Client: The target is a fungal cupin type-2 domain-containing protein: MPATSIPSILQSFTTLWSPRLVATVNDTDIKVAKLDGPFIFHAHPDSDELFYVLSGELTLEIEGADSVEMTAGDVYVVKRGVSHRPVARRAEVLMVERIGTVNTGDQPVSERTRVPEDVRGADT

The starting binder is a nanobody: QVQLVESGGGLVQAGGSLRLSCAASGSFSSDNVMGWYRQAPGKQRELVAAINDEGGTNYADSVKGRFTISRDNAKNTVYLQMNSLKPGDTAVYYCNLFDWVGNKWTEYWGQGTQVTVSS

Predicted structure:
Amino acid sequence: MPATSIPSILQSFTTLWSPRLVATVNDTDIKVAKLDGPFIFHAHPDSDELFYVLSGELTLEIEGADSVEMTAGDVYVVKRGVSHRPVARRAEVLMVERIGTVNTGDQPVSERTRVPEDVRGADT
Amino acid sequence: QVQLVESGGGLVQAGGSLRLSCAASGSFSSDNVMGWYRQAPGKQRELVAAINDEGGTNYADSVKGRFTISRDNAKNTVYLQMNSLKPGDTAVYYCNLFDWVGNKWTEYWGQGTQVTVSS
């Protein structure tokens, strides 16, 4: 099986805040997304969430704490229960999340809620 | 400062179409995200569609396939083509601009335009 090309997947879409599921390892999903502008504050009460910046700039605003500013090559884990708001400038990110994690987390389902597009094997 | 002026709202029968426009004026960078939000009575203001200066888009699931956002960077104007309108689309539609300046996003909002879809 050939490796999945994350650059190729990112080149295949222009949508923002719409994650693509690129791999699953054990009970954990690997997703990539294009982000620009601010999102909403949310938390994942039962699971941690990793952000890895592939390009651009990402700030994770943390309720009650200093923001985390990230650029390409930076990794950060938002611990379960921590309310945060991703704020991006033309960012491409990789996310590592437990299977079933919803992008809006503990917030009600809204017009911002996304089911990630499964692109596993789409580059065949 | 930034001023946003919406136009194109009105009354339309279900199944009809409307095209909203929003012209941005004032001082802002070319690095911005423009969009449309809507608010129905008794509900929270929610995203409809957004588009950045490079043409990247974000659509609410409820409007995908029916609404199209586009922008004319030379005119600093964003458009929302609204097709196959339903009574549930009835709301005040607000134009929005997030401007990247000074390493932060500053948000601006229009006054809103009413869209009413009759059954």
């Amino acid at each position: 099986m050939p490796a999945t090309s994350i650059p190729s997947i990112l080149q295949s879409f222009t949508t923002l805040w719409s994650p693509r599921l690129v791999a699953t390892v054990n009970d954990t999903d690997i997703k990539v997304a294009k982000l620009d502008g601010p999102f909403i504050f949310h938390a994942h009460p039962d699971s941690d969430e990793l952000f890895y910046v592939l390009s651009g700039e990402l700030t994770l605003e943390i309720e009650g704490a200093d923001s985390v500013e990230m650029t390409a090559g930076d990794v950060y884990v938002v611990k379960r229960g921590v309310s945060h708001r991703p704020v991006a400038r033309r960012a491409e990110v990789l996310m590592v999340e437990r299977i079933g994690t919803v992008n809006t987390g503990d917030q009600p389902v809204s017009e911002r809620t996304r089911v990630p597009e499964d692109v596993r094997g789409a580059d065949t | 400062q930034v001023q946003l002026v919406e136009s194109g709202g009105g009354l339309v029968q279900a199944g009809g179409s409307l095209r909203l426009s929003c012209a941005a004026s004032g001082s802002f960078s070319s690095d911005n995200v423009m969009g449309w939000y809507r608010q129905a009575p008794g509900k929270q203001r929610e995203l409809v569609a957004a588009i950045n200066d490079e043409g990247g888009t974000n659509y609410a699931d409820s409007v995908k396939g029916r609404f199209t956002i586009s922008r004319d960077n030379a005119k600093n104007t964003v458009y929302l083509q609204m097709n196959s309108l339903k009574p549930g689309d009835t709301a005040v539609y607000y134009c929005n601009l997030f401007d990247w300046v000074g390493n932060k996003w500053t948000e601006y909002w229009g006054q809103g335009t009413q869209v009413t879809v009759s059954s």

Where does it sit?

Consultant: On a site combining target loops around Leu16, Asp36, Pro38, Arg90 and Arg114 with strand residues including Lys34, Val87 and Arg89. All structures and binding effects here come from computation, not measurement. Numbering is sequential along each chain, not by antibody convention. Each mutant is compared with the template, the best nanobody so far.

Client: Would Asn52Gly, in CDR2, be considered affinity-maturing?

Consultant: No, predicted affinity erodes sharply, and no reliable pose emerges. Asn52 rests against target Leu16 and hydrogen-bonds to target Asp36; glycine has no side chain for either job.

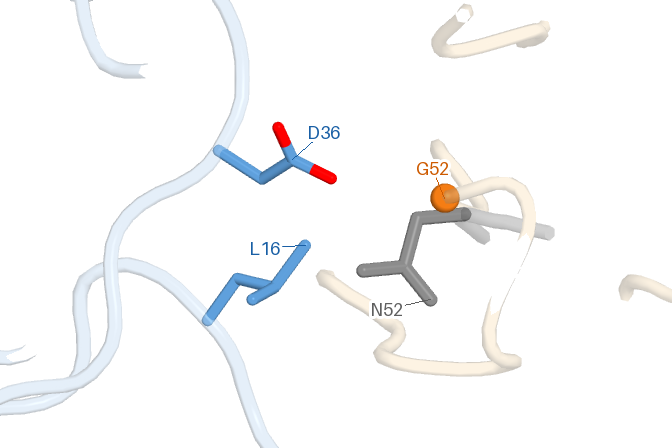
Asn52Gly beside target Leu16 and Asp36, with the old side chain gray, the new residue orange and the target blue. In every panel, a dashed line is a polar contact in that particular model; a bond that most other predictions lack is treated as absent in the text.

Client: What is the expected outcome of Gly56Ala in CDR2 with Phe98Leu in CDR3?

Consultant: Likely much impaired, with no dependable placement. In the template, Gly56 grazes target Thr14 and Leu16, while Phe98 lies against target Pro38. Either substitution could be responsible.

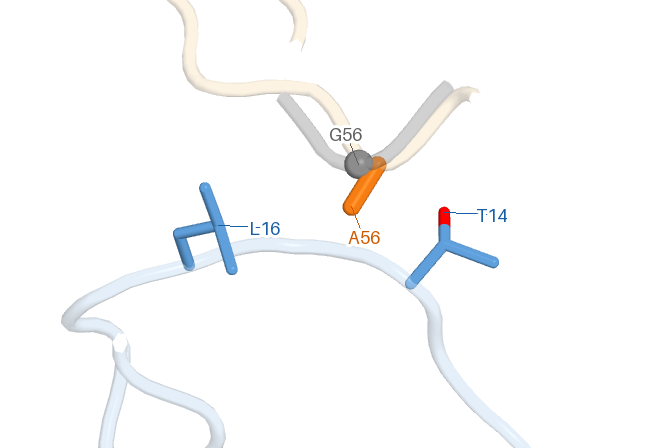
Gly56Ala with target Thr14 and Leu16.

Client: Is binding gained or reduced with Gly56Tyr?

Consultant: Gained, by prediction. Where glycine only brushes the target, tyrosine packs against its Thr14, Leu16 and Lys34. That added surface apparently outweighs losing the salt bridge from binder Glu54 to target Arg90. This becomes the template.

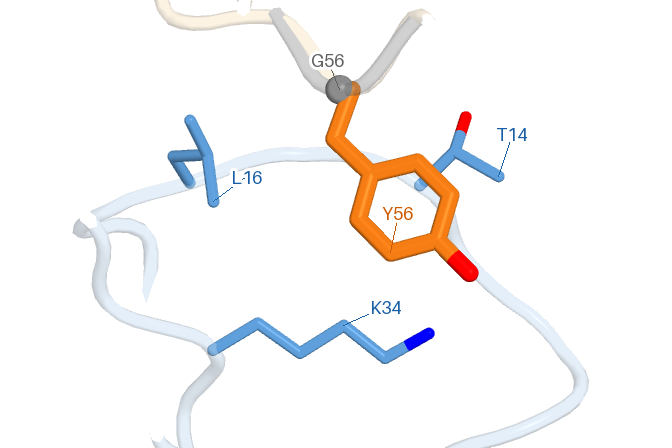
Gly56Tyr with target Thr14, Leu16 and Lys34.

Client: Could Asp31Lys, in CDR1, weaken the interaction?

Consultant: Yes, it likely weakens it severely, leaving no credible pose. Asp31 forms salt bridges with target Arg89 and Arg90, so reversing its charge probably turns attraction into repulsion.

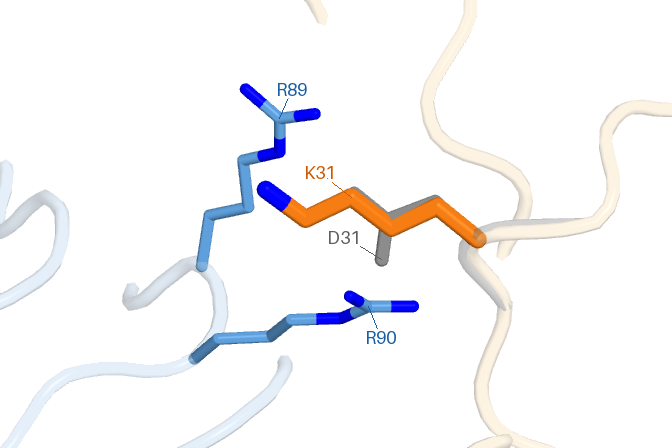
Asp31Lys overlaid on the template's pose, with target Arg89 and Arg90.

Client: Would Asp53Tyr with Asn58Asp, both in CDR2, mature affinity?

Consultant: Yes, predicted affinity improves, and both are carried forward. Tyr53 makes no lasting contact, giving up a salt bridge to target Arg90 but removing a negative charge near target Asp36. Asp58 still touches target Leu16, adds Trp17, and turns a hydrogen bond with Arg114 into a salt bridge. Either change could contribute.

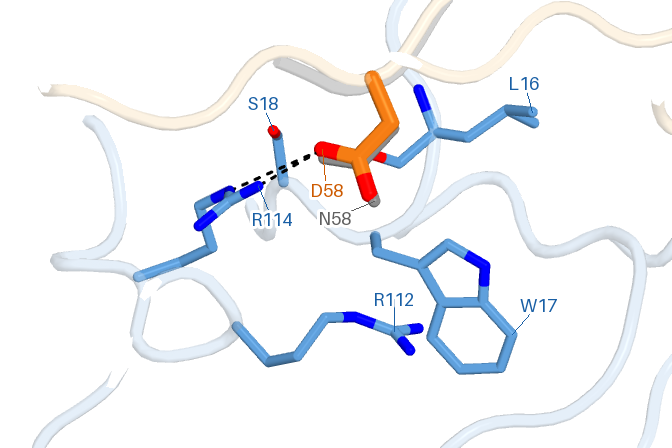
Asn58Asp with target Leu16, Trp17, Arg112 and Arg114.

Client: How should Tyr56Asp compare with this template?

Consultant: Binding is likely impaired. Aspartate still meets target Thr14 and Leu16 but no longer reaches Lys34. Binder Glu54 regains its bridge to target Arg90, which seemingly cannot make up for the missing ring.

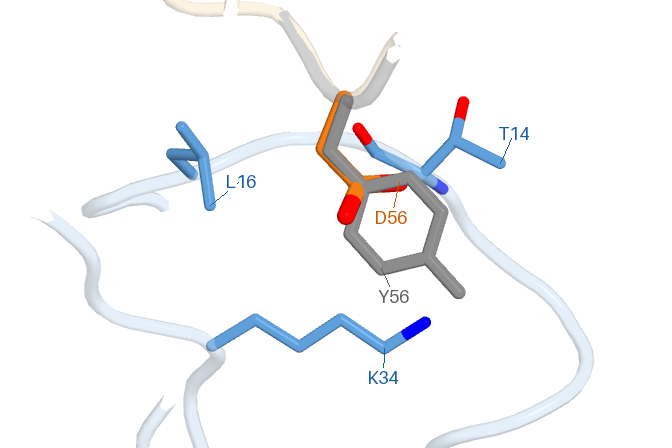
Tyr56Asp with target Thr14, Leu16 and Lys34.

Client: Does Asp31Arg gain or reduce binding?

Consultant: It reduces modelled binding. Both of this position's salt bridges vanish, and arginine only skims target Arg90. As with lysine, a positive charge seems ill suited to the target's arginine pair.

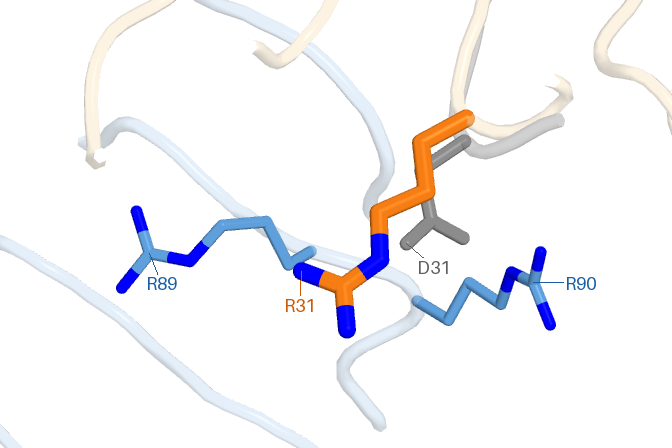
Asp31Arg with target Arg89 and Arg90.

Client: Could Glu54Asp, in CDR2, weaken the interaction?

Consultant: Unlikely; it should stay similar. Aspartate forms a salt bridge with target Arg90, which glutamate scarcely reaches, yet no clear benefit follows. The template stands.

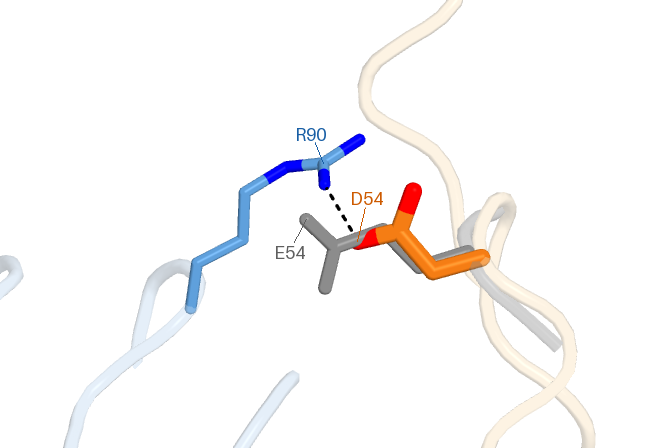
Glu54Asp with target Arg90.

Client: Would Tyr56Leu with neighbouring Thr57Tyr count as affinity-maturing?

Consultant: No, predicted affinity stays flat, so neither is kept. Leu56 loses target Lys34, and binder Asp58 loses target Trp17. Tyr57 preserves the backbone hydrogen bonds to target Thr14 and Leu16, adding a hydrogen bond to Thr14 and packing on Thr14 and Thr15. Gains and losses may cancel.

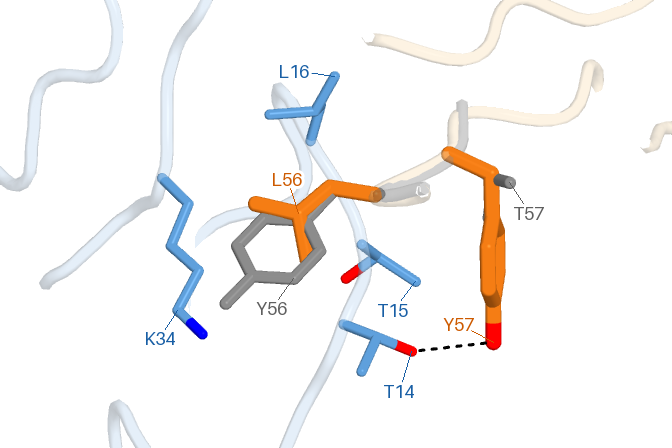
Thr57Tyr and Tyr56Leu with target Thr14, Thr15, Leu16 and Lys34.

Client: What should I expect from Tyr56Asp with Trp105Phe in CDR3?

Consultant: Binding likely comparable to the template, which stays. Asp56 again misses target Lys34. Phe105 keeps target Val87 and picks up Pro38, but loses Gly37 and Ala88, including a backbone hydrogen bond; binder Trp100 now meets Ala88. Since Tyr56Asp alone fares worse, Phe105 appears to compensate here.

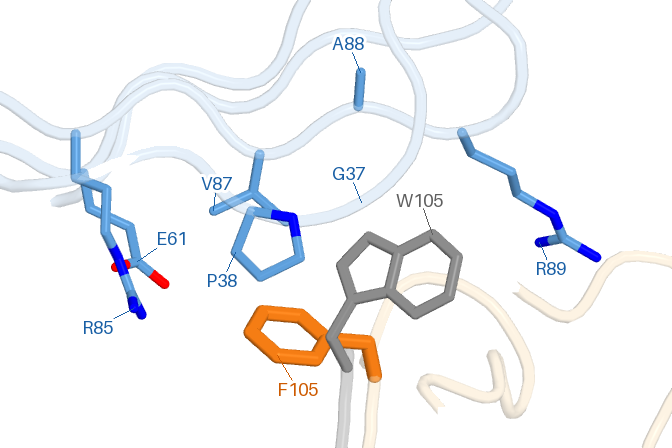
Trp105Phe with target Gly37, Pro38, Val87 and Ala88.

Client: Is binding gained or reduced with Glu54Arg and Phe98Leu together?

Consultant: Greatly reduced, in the prediction. Arg54 brings positive charge close to target Arg90, while Leu98 keeps the contact with target Pro38. Binder Val33 and Asn52 also stop packing against target Asp36, and binder Trp105 leaves target Val87. Repulsion is plausible, but Phe98Leu appears in an earlier poor mutant too.

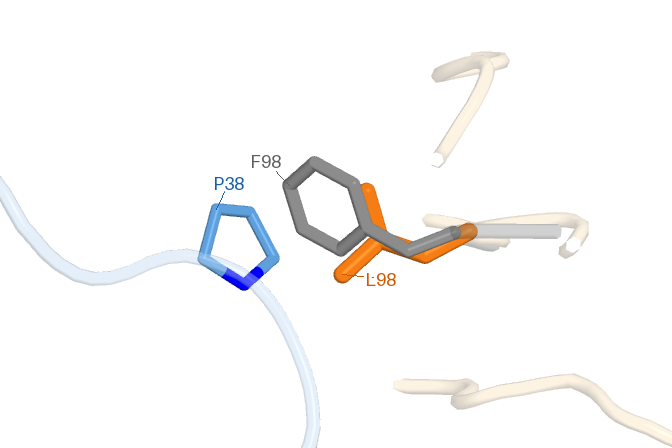
Phe98Leu with target Pro38.

Client: Might Asp31Glu with Tyr56Asn weaken the interaction?

Consultant: Yes, it likely does. Glu31 retains the salt bridges to target Arg89 and Arg90 but stops packing against Arg89, and Asn56 falls short of target Lys34. Both shed some packing, so the cost cannot be assigned to one.

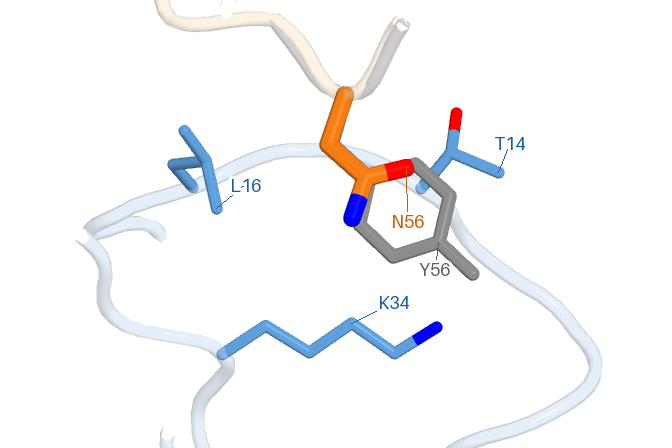
Tyr56Asn with target Thr14, Leu16 and Lys34.

Client: Would Tyr56Pro mature affinity?

Consultant: No, computed affinity drops steeply. Proline holds on to target Leu16 but loses Thr14 and Lys34. It also restricts the backbone, perhaps disturbing the hydrogen bonding of binder Thr57 next door.

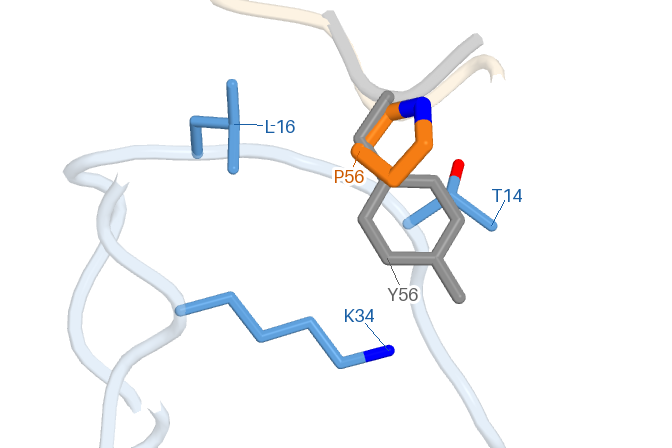
Tyr56Pro with target Thr14, Leu16 and Lys34.

Client: What is the outlook for Asp58Ser?

Consultant: Binding is likely impaired. Serine stays against target Leu16 and hydrogen-bonds to its backbone, but gives up Trp17 and the Arg114 salt bridge. This suggests aspartate contributes in its own right.

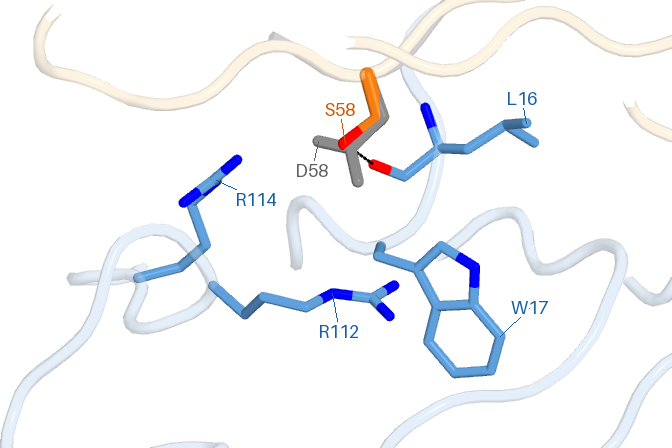
Asp58Ser with target Leu16, Trp17, Arg112 and Arg114.

Client: Do Phe98Val and Trp105Phe together gain or reduce binding?

Consultant: Neither; predicted binding is about unchanged, and the template stays. Val98 still meets target Pro38. Phe105 trades target Gly37 and Ala88 for Pro38 and Arg85, keeping Val87, while binder Gly102 gains a backbone hydrogen bond to target Arg89. CDR3 seems to accommodate these smaller side chains.

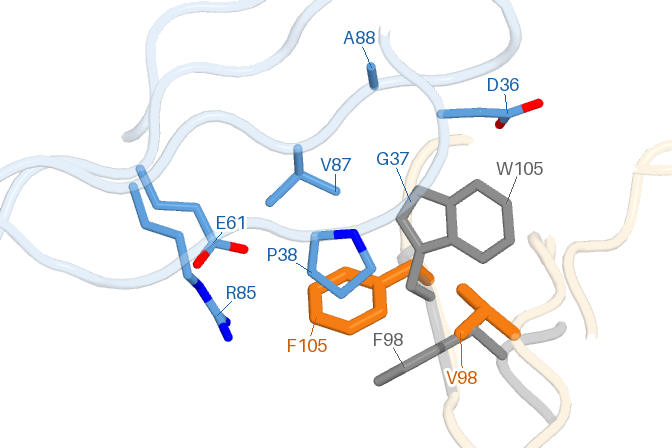
Trp105Phe and Phe98Val with target Gly37, Pro38, Arg85, Val87 and Ala88.

Client: Could Phe98Val with Trp100Phe, also in CDR3, weaken the interaction?

Consultant: Unlikely; the pair should strengthen it, and becomes the template. Val98 maintains the contact with target Pro38, and Phe100 covers target Ala88 as well as Arg89. Binder Trp105 leaves target Gly37 and Ala88, packing against Arg85 and hydrogen-bonding to Glu61, and binder Gly102 again bonds to target Arg89. The loop may settle better, though neither substitution is tested alone.

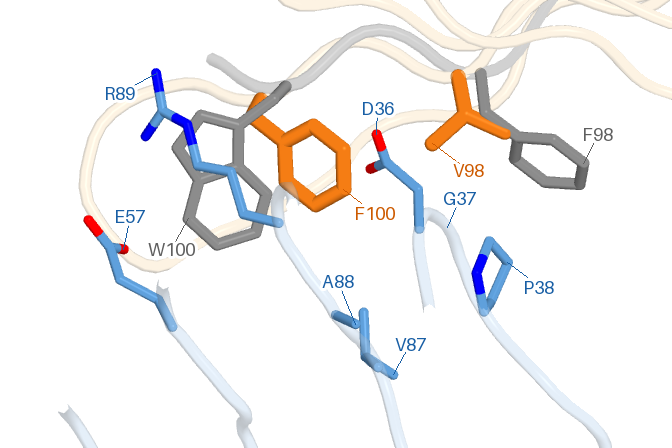
Trp100Phe and Phe98Val with target Pro38, Val87, Ala88 and Arg89.

Client: Would Asp31Thr with Tyr56His be affinity-maturing?

Consultant: No, predicted affinity falls sharply, with no trustworthy pose. Threonine lacks the charge to pair with target Arg89 and Arg90, and histidine offers a smaller ring to target Thr14, Leu16 and Lys34. Their separate effects are unknown.

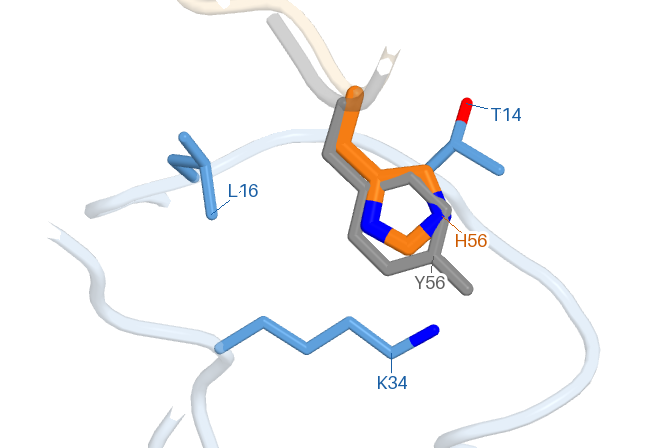
Tyr56His overlaid on the template's pose, with target Thr14, Leu16 and Lys34.

Client: Which design comes out best overall?

Consultant: The one carrying Asp53Tyr, Gly56Tyr, Asn58Asp, Phe98Val and Trp100Phe. It is predicted to bind far better than the start, with a confidently modelled interface: QVQLVESGGGLVQAGGSLRLSCAASGSFSSDNVMGWYRQAPGKQRELVAAINYEGYTDYADSVKGRFTISRDNAKNTVYLQMNSLKPGDTAVYYCNLVDFVGNKWTEYWGQGTQVTVSS

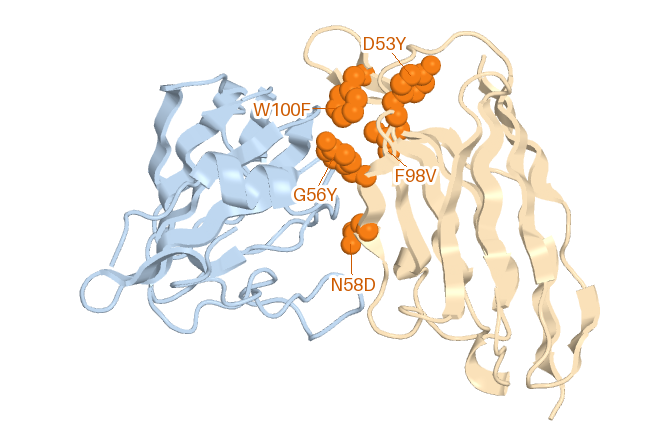
The final complex, target pale blue and binder pale orange, with side chains that differ from the start as orange spheres.

Client: So what does this target want from a binder?

Consultant: The predictions favor acids facing its arginines: binder Asp31 at target Arg89 and Arg90, and binder Asp58 at target Arg114. An extra salt bridge from position 54 brings little.

In CDR2 they favor Asn52 bonding to target Asp36, and Tyr56 spanning target Thr14, Leu16 and Lys34. Position 57 grips through its backbone and seems tolerant of a larger side chain. In CDR3 they favor Val98 and Phe100 together, against target Pro38, Ala88 and Arg89, with an aromatic at 105 over target Val87.

They disfavor positive charge at 31, glycine at 52, serine at 58, and proline or a lone switch to aspartate at 56. Arg54 and Leu98 warrant caution, though each is seen only alongside another substitution.